Target, a DUF4367 domain-containing protein from Anaerotignum: MKKRKYVIALMVIGFIFLWNQEPPEGTGMTNRFIGTYVCETNPFYYITAYDDGIFYYYCEREGLYCKGNFREFAEHTYELAGKKINPQRIFCQDYTFQYLDGEVDLSFKKIDEIPMIVETVRELAK

Starting binder, a 66-residue minibinder: DEYQRRMNFNELRSEASKALYRGESDEEIKARLRRKIEREGIDFDPEDFAELMALVAPNREYLRRR

Structure prediction before any mutation:
Amino acid sequence: MKKRKYVIALMVIGFIFLWNQEPPEGTGMTNRFIGTYVCETNPFYYITAYDDGIFYYYCEREGLYCKGNFREFAEHTYELAGKKINPQRIFCQDYTFQYLDGEVDLSFKKIDEIPMIVETVRELAK
Amino acid sequence: DEYQRRMNFNELRSEASKALYRGESDEEIKARLRRKIEREGIDFDPEDFAELMALVAPNREYLRRR
């Protein structure tokens, strides 16, 4: 009896394969926090993390635009904070992490090593 | 369904970001995305394509300032 989690995992793995089109060097999926992440249960929610220690949690269709900062305080472990960000610690080793928004736990999966956002996210998240 | 449309968007978004980081112009990125859509038979709404291309310019500007 296959459980729904195996179906979801296959969909996520297939999605990752489609996004990993680059040569191995510098373009493969890594366990660093920097990059673009999509919520596993809702592909409209994103987290984009930049190498300057700034990240954005956003969903345009819901009007959600949050800016935060992060720092690594232990291996694969990051402290997140910001005006509209629940202060929290996340563990991000296997290309995924759990993210707390209020009382809601969300699972995020890396889709790209390259961080990109829409300019309105930067403007509205100030 | 609407989730599949957004998964398609996210796939092309990653393709566009890689092209941007390689230094491709907006027109080169558009051509690359159109070829990928046609070659793979991706169902992709023109409004989603416009949204995706609107993503590219601000990120190009960010990279230039960095």

The site on the target comprised strand residues around Tyr46 and Tyr50, a loop carrying Pro43 and Phe44, the stretch from Ile111 to Val118, and Glu60 and Arg61 on a helix. The binder met it mainly with its first and third helices. All structures and outcomes described here were computed, and none was tested experimentally. Each variant was made from the running best, initially the starting binder, and compared with it.

The first variant combined Tyr3 to Leu with Asn10 to Phe, and its predicted affinity was far lower. The model could not place it reliably on the target. Tyr3 had rested against target Pro43 and Phe44, while Asn10 had hydrogen-bonded to target Tyr46 and the Pro43 backbone. Phenylalanine cannot form those bonds, but the effects of the two mutations could not be separated.

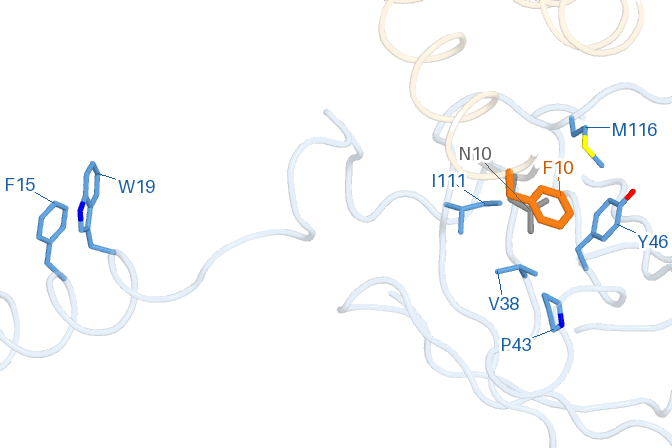
Asn10 to Phe near target Val38, Pro43 and Tyr46, with the old side chain gray, the new one orange and target residues blue. Only one of the repeated predictions is pictured each time, with dashes for its possible hydrogen bonds; a bond that most other predictions lack is treated as absent in the text.

Ser17 to Gly, together with Tyr21 to Gln, raised the predicted affinity. Gly17 gave up the serine's hydrogen bond to target Asp112 and only grazed the target, while Gln21 kept the contact with target Ile114. The binder shifted, bringing its Asn10, Ser14 and Tyr62 against target Val38, Ile111 and Asp51, respectively. Smaller side chains may have let it settle differently, although neither mutation could be credited alone. This variant became the running best.

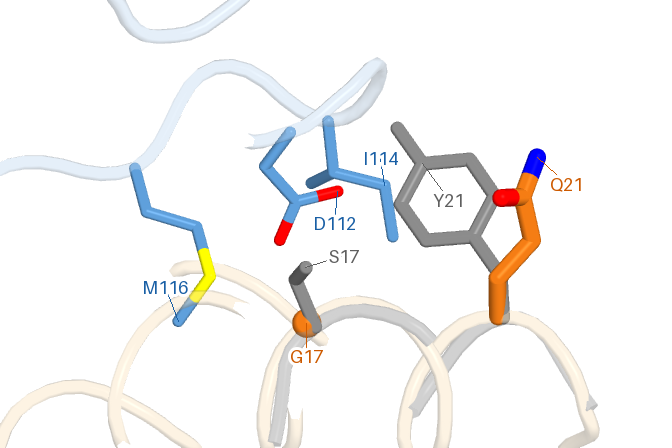
Ser17 to Gly and Tyr21 to Gln near target Asp112, Ile114 and Met116, with the old binder superimposed on the new pose.

With Asn10 to Gln, the binder was much less likely to bind, by the model. Glutamine reproduced the asparagine's contacts, including the hydrogen bonds to target Pro43 and Tyr46. Elsewhere, binder Arg6 lost its packing against target Tyr46, and binder Arg13 its bond to target Tyr58. The extra methylene may have disturbed a closely fitted network.

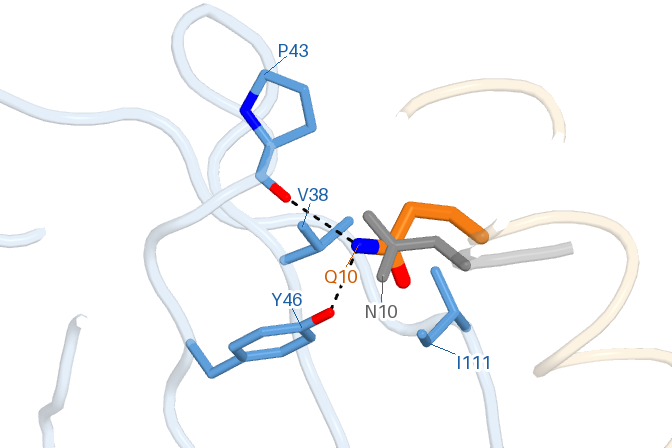
Asn10 to Gln beside target Val38, Pro43 and Tyr46.

Arg13 to Gly, paired with Leu20 to Ile, lowered the predicted affinity sharply, and no dependable binding arrangement emerged. Arg13 had lain against target Tyr46 and hydrogen-bonded to target Tyr58 and the Met116 backbone, whereas Leu20 had only brushed target Ile114. Glycine removes the side chain and tends to weaken helices, making it the likelier, though unproven, cause.

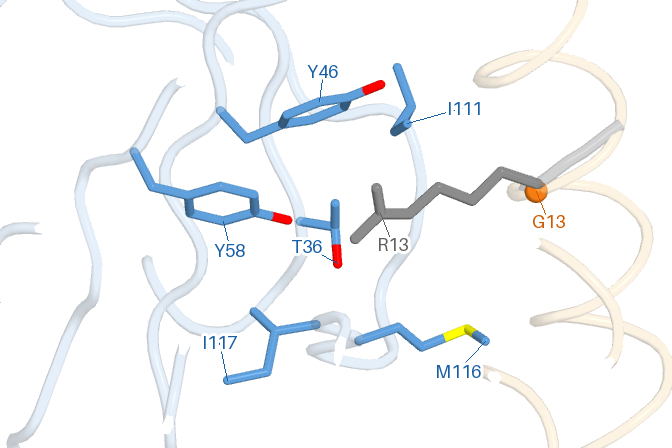
Arg13 to Gly near target Tyr46, Tyr58 and Met116, with the variant superimposed on the earlier pose.

Glu2 to Thr left the predicted affinity essentially unchanged. A salt bridge to target Arg61 was exchanged for contact with target Phe44. Either the two interactions were of similar value or this end of the first helix contributed little. The running best kept Glu2.

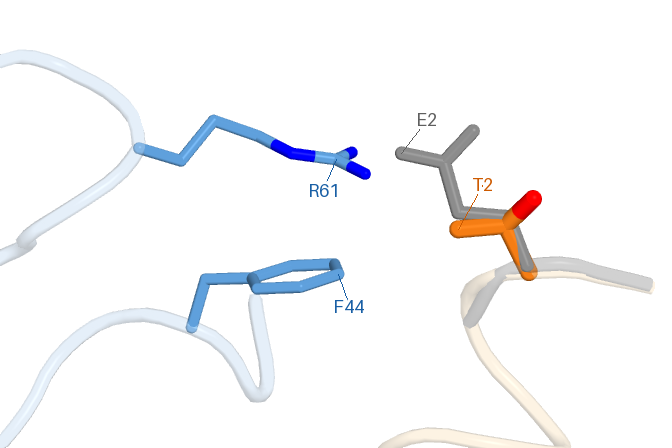
Glu2 to Thr beside target Phe44 and Arg61.

After Glu51 to Tyr, the binder was about as likely to bind as before, by the model. The glutamate, in the third helix, had sat near the like charge of target Glu60. Tyrosine hydrogen-bonded to that residue and also reached target Val118. These apparently better contacts brought no clear gain, and the mutation was not carried forward.

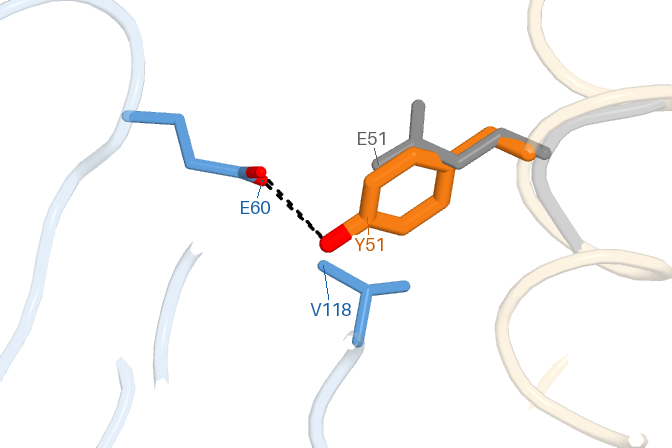
Glu51 to Tyr beside target Glu60 and Val118.

Arg6 to Val gave a much lower predicted affinity. Valine still touched target Pro43 and Phe44 but lost both the packing and the hydrogen bond with target Tyr46. Binder Tyr3 also came away from target Asn42 and Phe44. The arginine's long stem and polar tip probably tied the loop and the neighboring strand to the binder in a way that a short side chain could not.

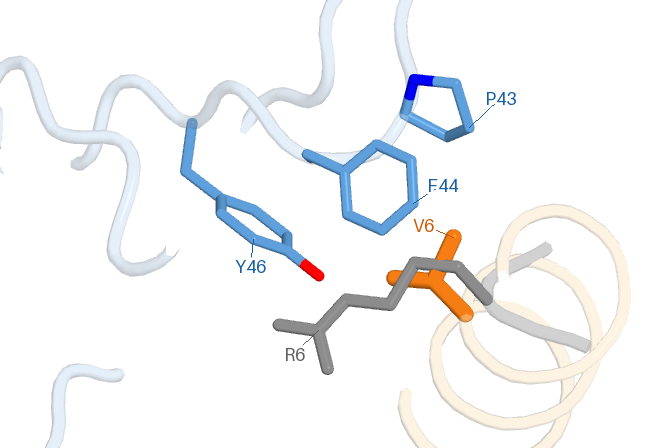
Arg6 to Val beside target Pro43, Phe44 and Tyr46.

A variant carrying Leu55 to Asp and Leu63 to Ala had lower predicted affinity. Leu55 had covered target Met116 and Ile117, whereas aspartate made only a glancing contact with target Val118. Ala63 still reached target Ile114. A charge facing this hydrophobic stretch was a plausible cause, although the smaller side chain at position 63 may have contributed.

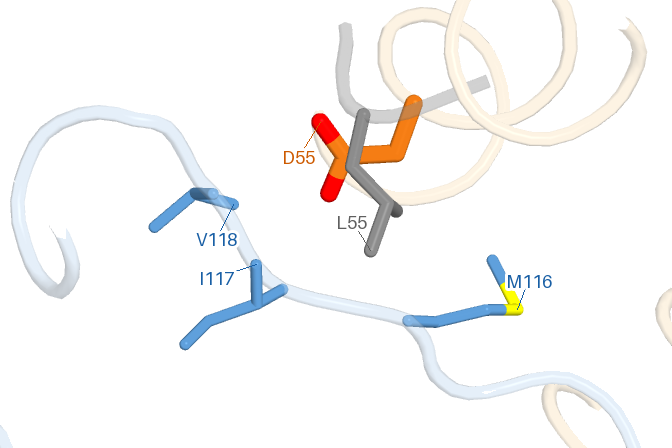
Leu55 to Asp near target Met116, Ile117 and Val118.

Tyr3 to Trp made the binder less likely to bind, by the model. Tryptophan stayed against target Asn42 and Pro43 but lost Phe44, and distant binder Tyr62 lost its packing against target Asp51. The larger ring apparently fitted the loop less well.

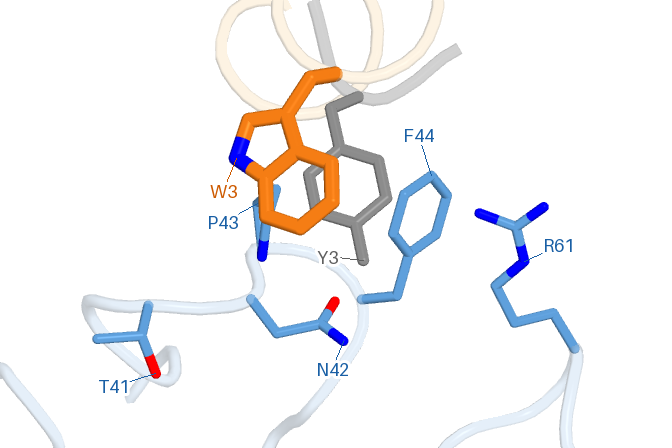
Tyr3 to Trp beside target Asn42, Pro43 and Phe44.

On mutation of Asn10 to Leu, predicted affinity fell steeply, and the model found no convincing placement. Leucine is close to asparagine in size but cannot hydrogen-bond to target Tyr46 or the Pro43 backbone. Taken with the glutamine variant, this suggested that the position needed both a polar amide and a short reach.

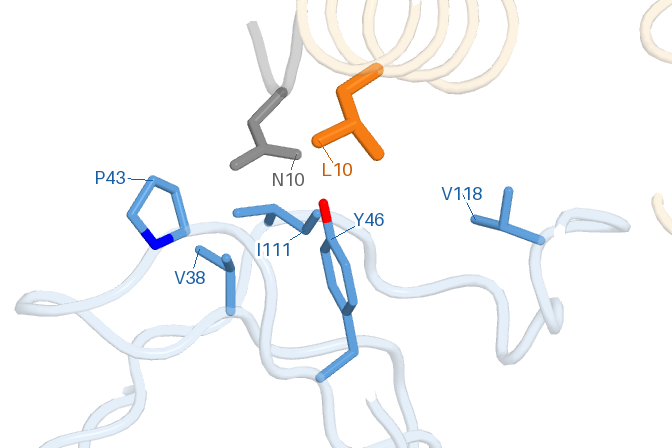
Asn10 to Leu near target Val38, Pro43 and Tyr46.

Gly17 to Tyr with Leu63 to Ile left the binder far less likely to bind, by the model, and its position on the target was uncertain. Gly17 had lightly touched target Asp112, Ile114 and Met116, and Leu63 had leaned on target Ile114. An aromatic ring may have had no room at position 17, but a contribution from the isoleucine could not be excluded.

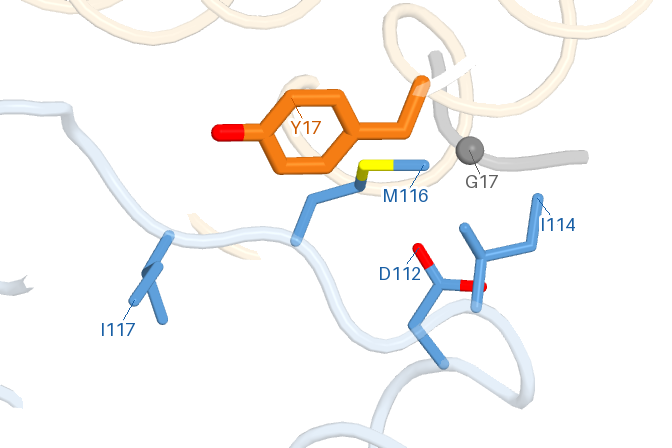
Gly17 to Tyr near target Asp112, Ile114 and Met116.

Predicted affinity for Arg13 to Glu was much lower. The arginine's hydrogen bonds to target Tyr58 and Met116 disappeared, and the new carboxylate lay close to target Asp112. The binder moved, and its Leu55 left target Ile117. Repulsion between the two acidic side chains offered a likely explanation.

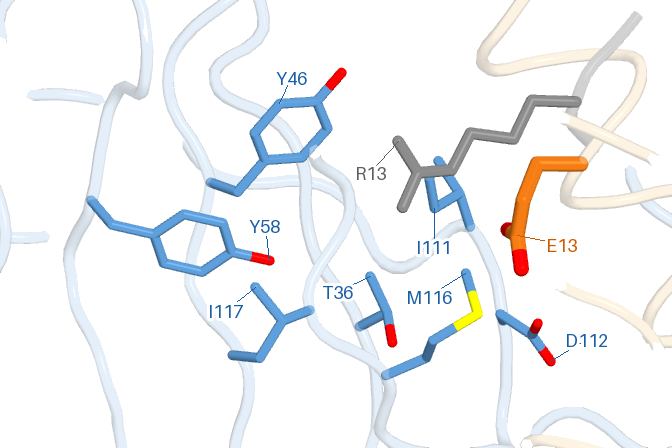
Arg13 to Glu near target Tyr58, Asp112 and Met116.

Tyr62 to Lys reduced the predicted affinity. Near the end of the third helix, the tyrosine had nestled against target Tyr50, Asp51 and Pro115 and hydrogen-bonded to Asp51. Lysine lost these contacts and lay beside target Arg122. Both the missing ring and the pairing of positive charges probably counted against it.

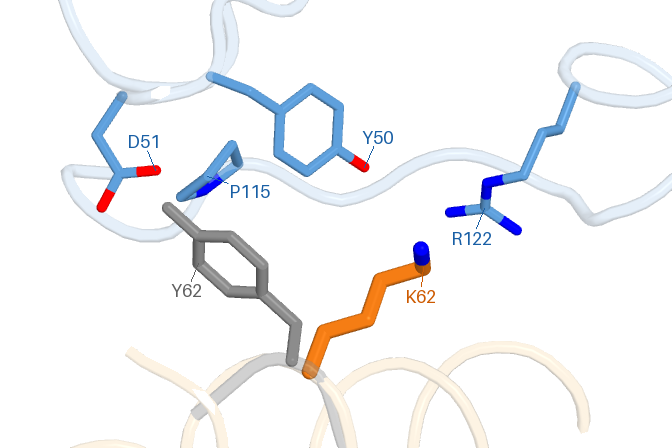
Tyr62 to Lys near target Tyr50, Asp51, Pro115 and Arg122.

Asn59 to Ala made the binder more likely to bind, by the model. In the starting binder, Asn59 had hydrogen-bonded to target Ile117 and Arg122, but in the running best it merely rested on target Met116. Alanine kept that contact, and binder Leu20 gained a firmer one with target Ile114. A small, helix-favoring residue may have suited this nonpolar surface better than an amide with no partner on the target. The variant became the running best.

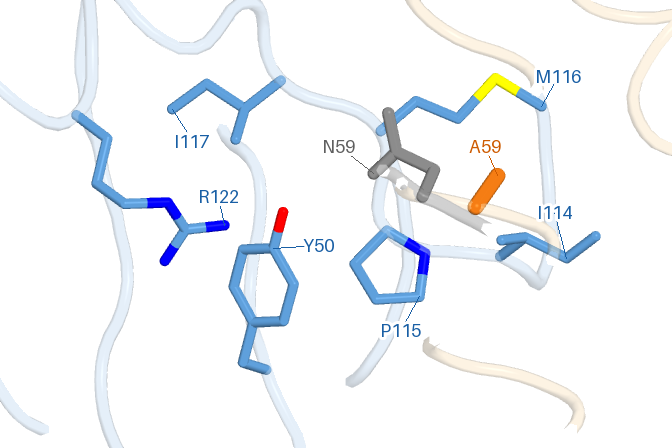
Asn59 to Ala near target Ile114, Met116, Ile117 and Arg122.

For Tyr62 to Met, predicted affinity was lower. Methionine retained target Tyr50 and Pro115 but not Asp51, and binder Leu63 lost contact with target Ile114. Since an uncharged replacement also fared worse, the tyrosine's flat ring and hydroxyl appeared to matter in themselves.

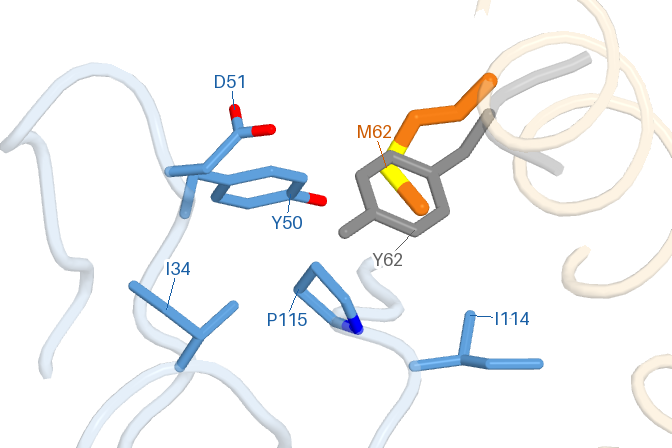
Tyr62 to Met beside target Tyr50, Asp51 and Pro115.

Arg13 to Gln yielded a higher predicted affinity. Glutamine relinquished the arginine's contact with target Tyr46 and its bonds to target Tyr58 and the Met116 backbone. It remained against Met116 and formed a hydrogen bond to target Asp112. A positive charge was therefore dispensable. The contrast with glutamate, which has nearly the same shape, suggested that donating a hydrogen bond to Asp112 was preferable to facing it with an acid. This variant became the running best.

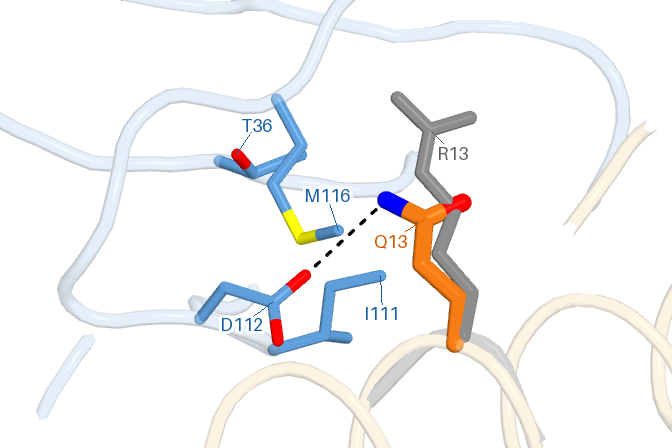
Arg13 to Gln beside target Asp112 and Met116, with the old binder superimposed on the new pose.

Ser14 to Phe made binding much less likely, by the model. The serine had touched target Ile111 and hydrogen-bonded to its backbone. Phenylalanine preserved the contact but not the bond. The loss of that bond, added bulk, or both may have been responsible.

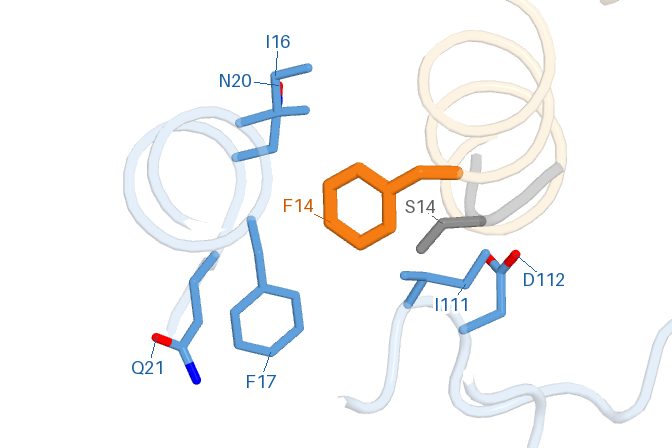
Ser14 to Phe near target Ile111 and Asp112.

Arg6 to Tyr lowered the predicted affinity. Like valine, tyrosine stayed against target Pro43 and Phe44 but made no contact with target Tyr46. The shared loss supported the inference that reaching Tyr46 was an important part of the arginine's role.

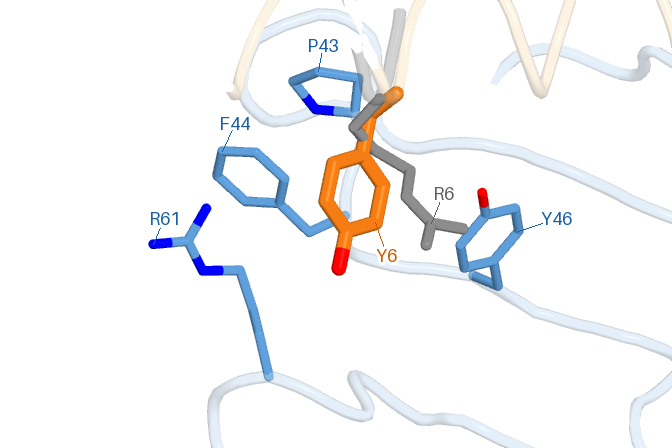
Arg6 to Tyr beside target Pro43, Phe44 and Tyr46.

With Tyr3 to Gln, predicted affinity was far lower. Of the target loop residues Asn42, Pro43 and Phe44, glutamine touched only Pro43. The binder shifted, and its Asn10 lost contact with target Val38. Together with the tryptophan variant, this pointed to a need for a ring of about tyrosine's size.

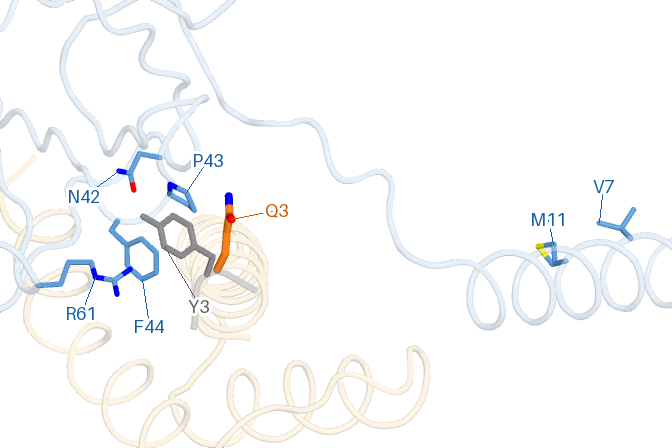
Tyr3 to Gln near target Asn42, Pro43 and Phe44.

The best design overall carried Ser17 to Gly, Tyr21 to Gln, Asn59 to Ala and Arg13 to Gln. Its predicted affinity was far higher than that of the starting binder, and its interface was modelled with confidence.

Final binder: DEYQRRMNFNELQSEAGKALQRGESDEEIKARLRRKIEREGIDFDPEDFAELMALVAPAREYLRRR

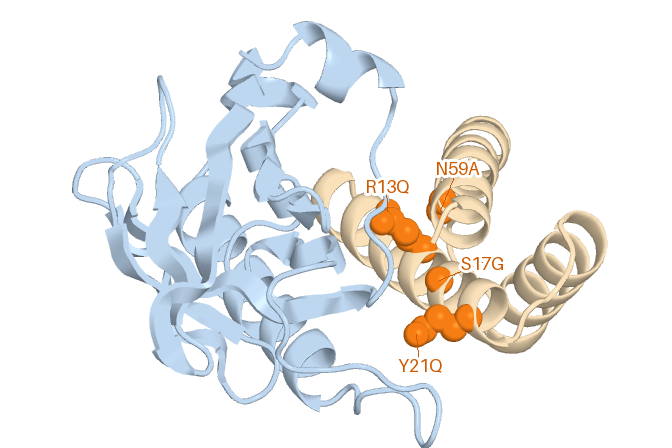
The final complex, with the target pale blue, the binder pale orange and side chains that differ from the start shown as orange spheres.

For this target, the predictions favored a first helix fitted closely to the Pro43 loop and Tyr46. On the binder, this meant a tyrosine ring at position 3, a long hydrogen-bonding arginine at 6 and a short asparagine amide at 10. Every variant that altered one of these fared worse. Further along, they favored neutral glutamine at 13, bonded to target Asp112, and a small serine at 14, bonded to the target Ile111 backbone. Glycine at 17 and glutamine at 21 were supported only as a pair.

In the third helix, the predictions favored nonpolar side chains against target Ile114 to Val118: alanine at binder position 59 and, on evidence from paired mutations, leucine at 55 and 63. Tyrosine was preferred at 62, against target Tyr50, Asp51 and Pro115. Binder positions 2 and 51 tolerated the replacements tried. The features to avoid, by the model, were an acid near target Asp112, a lysine near target Arg122, a bulky ring at binder position 14 and, less certainly, bulk at 17 or a charge at 55.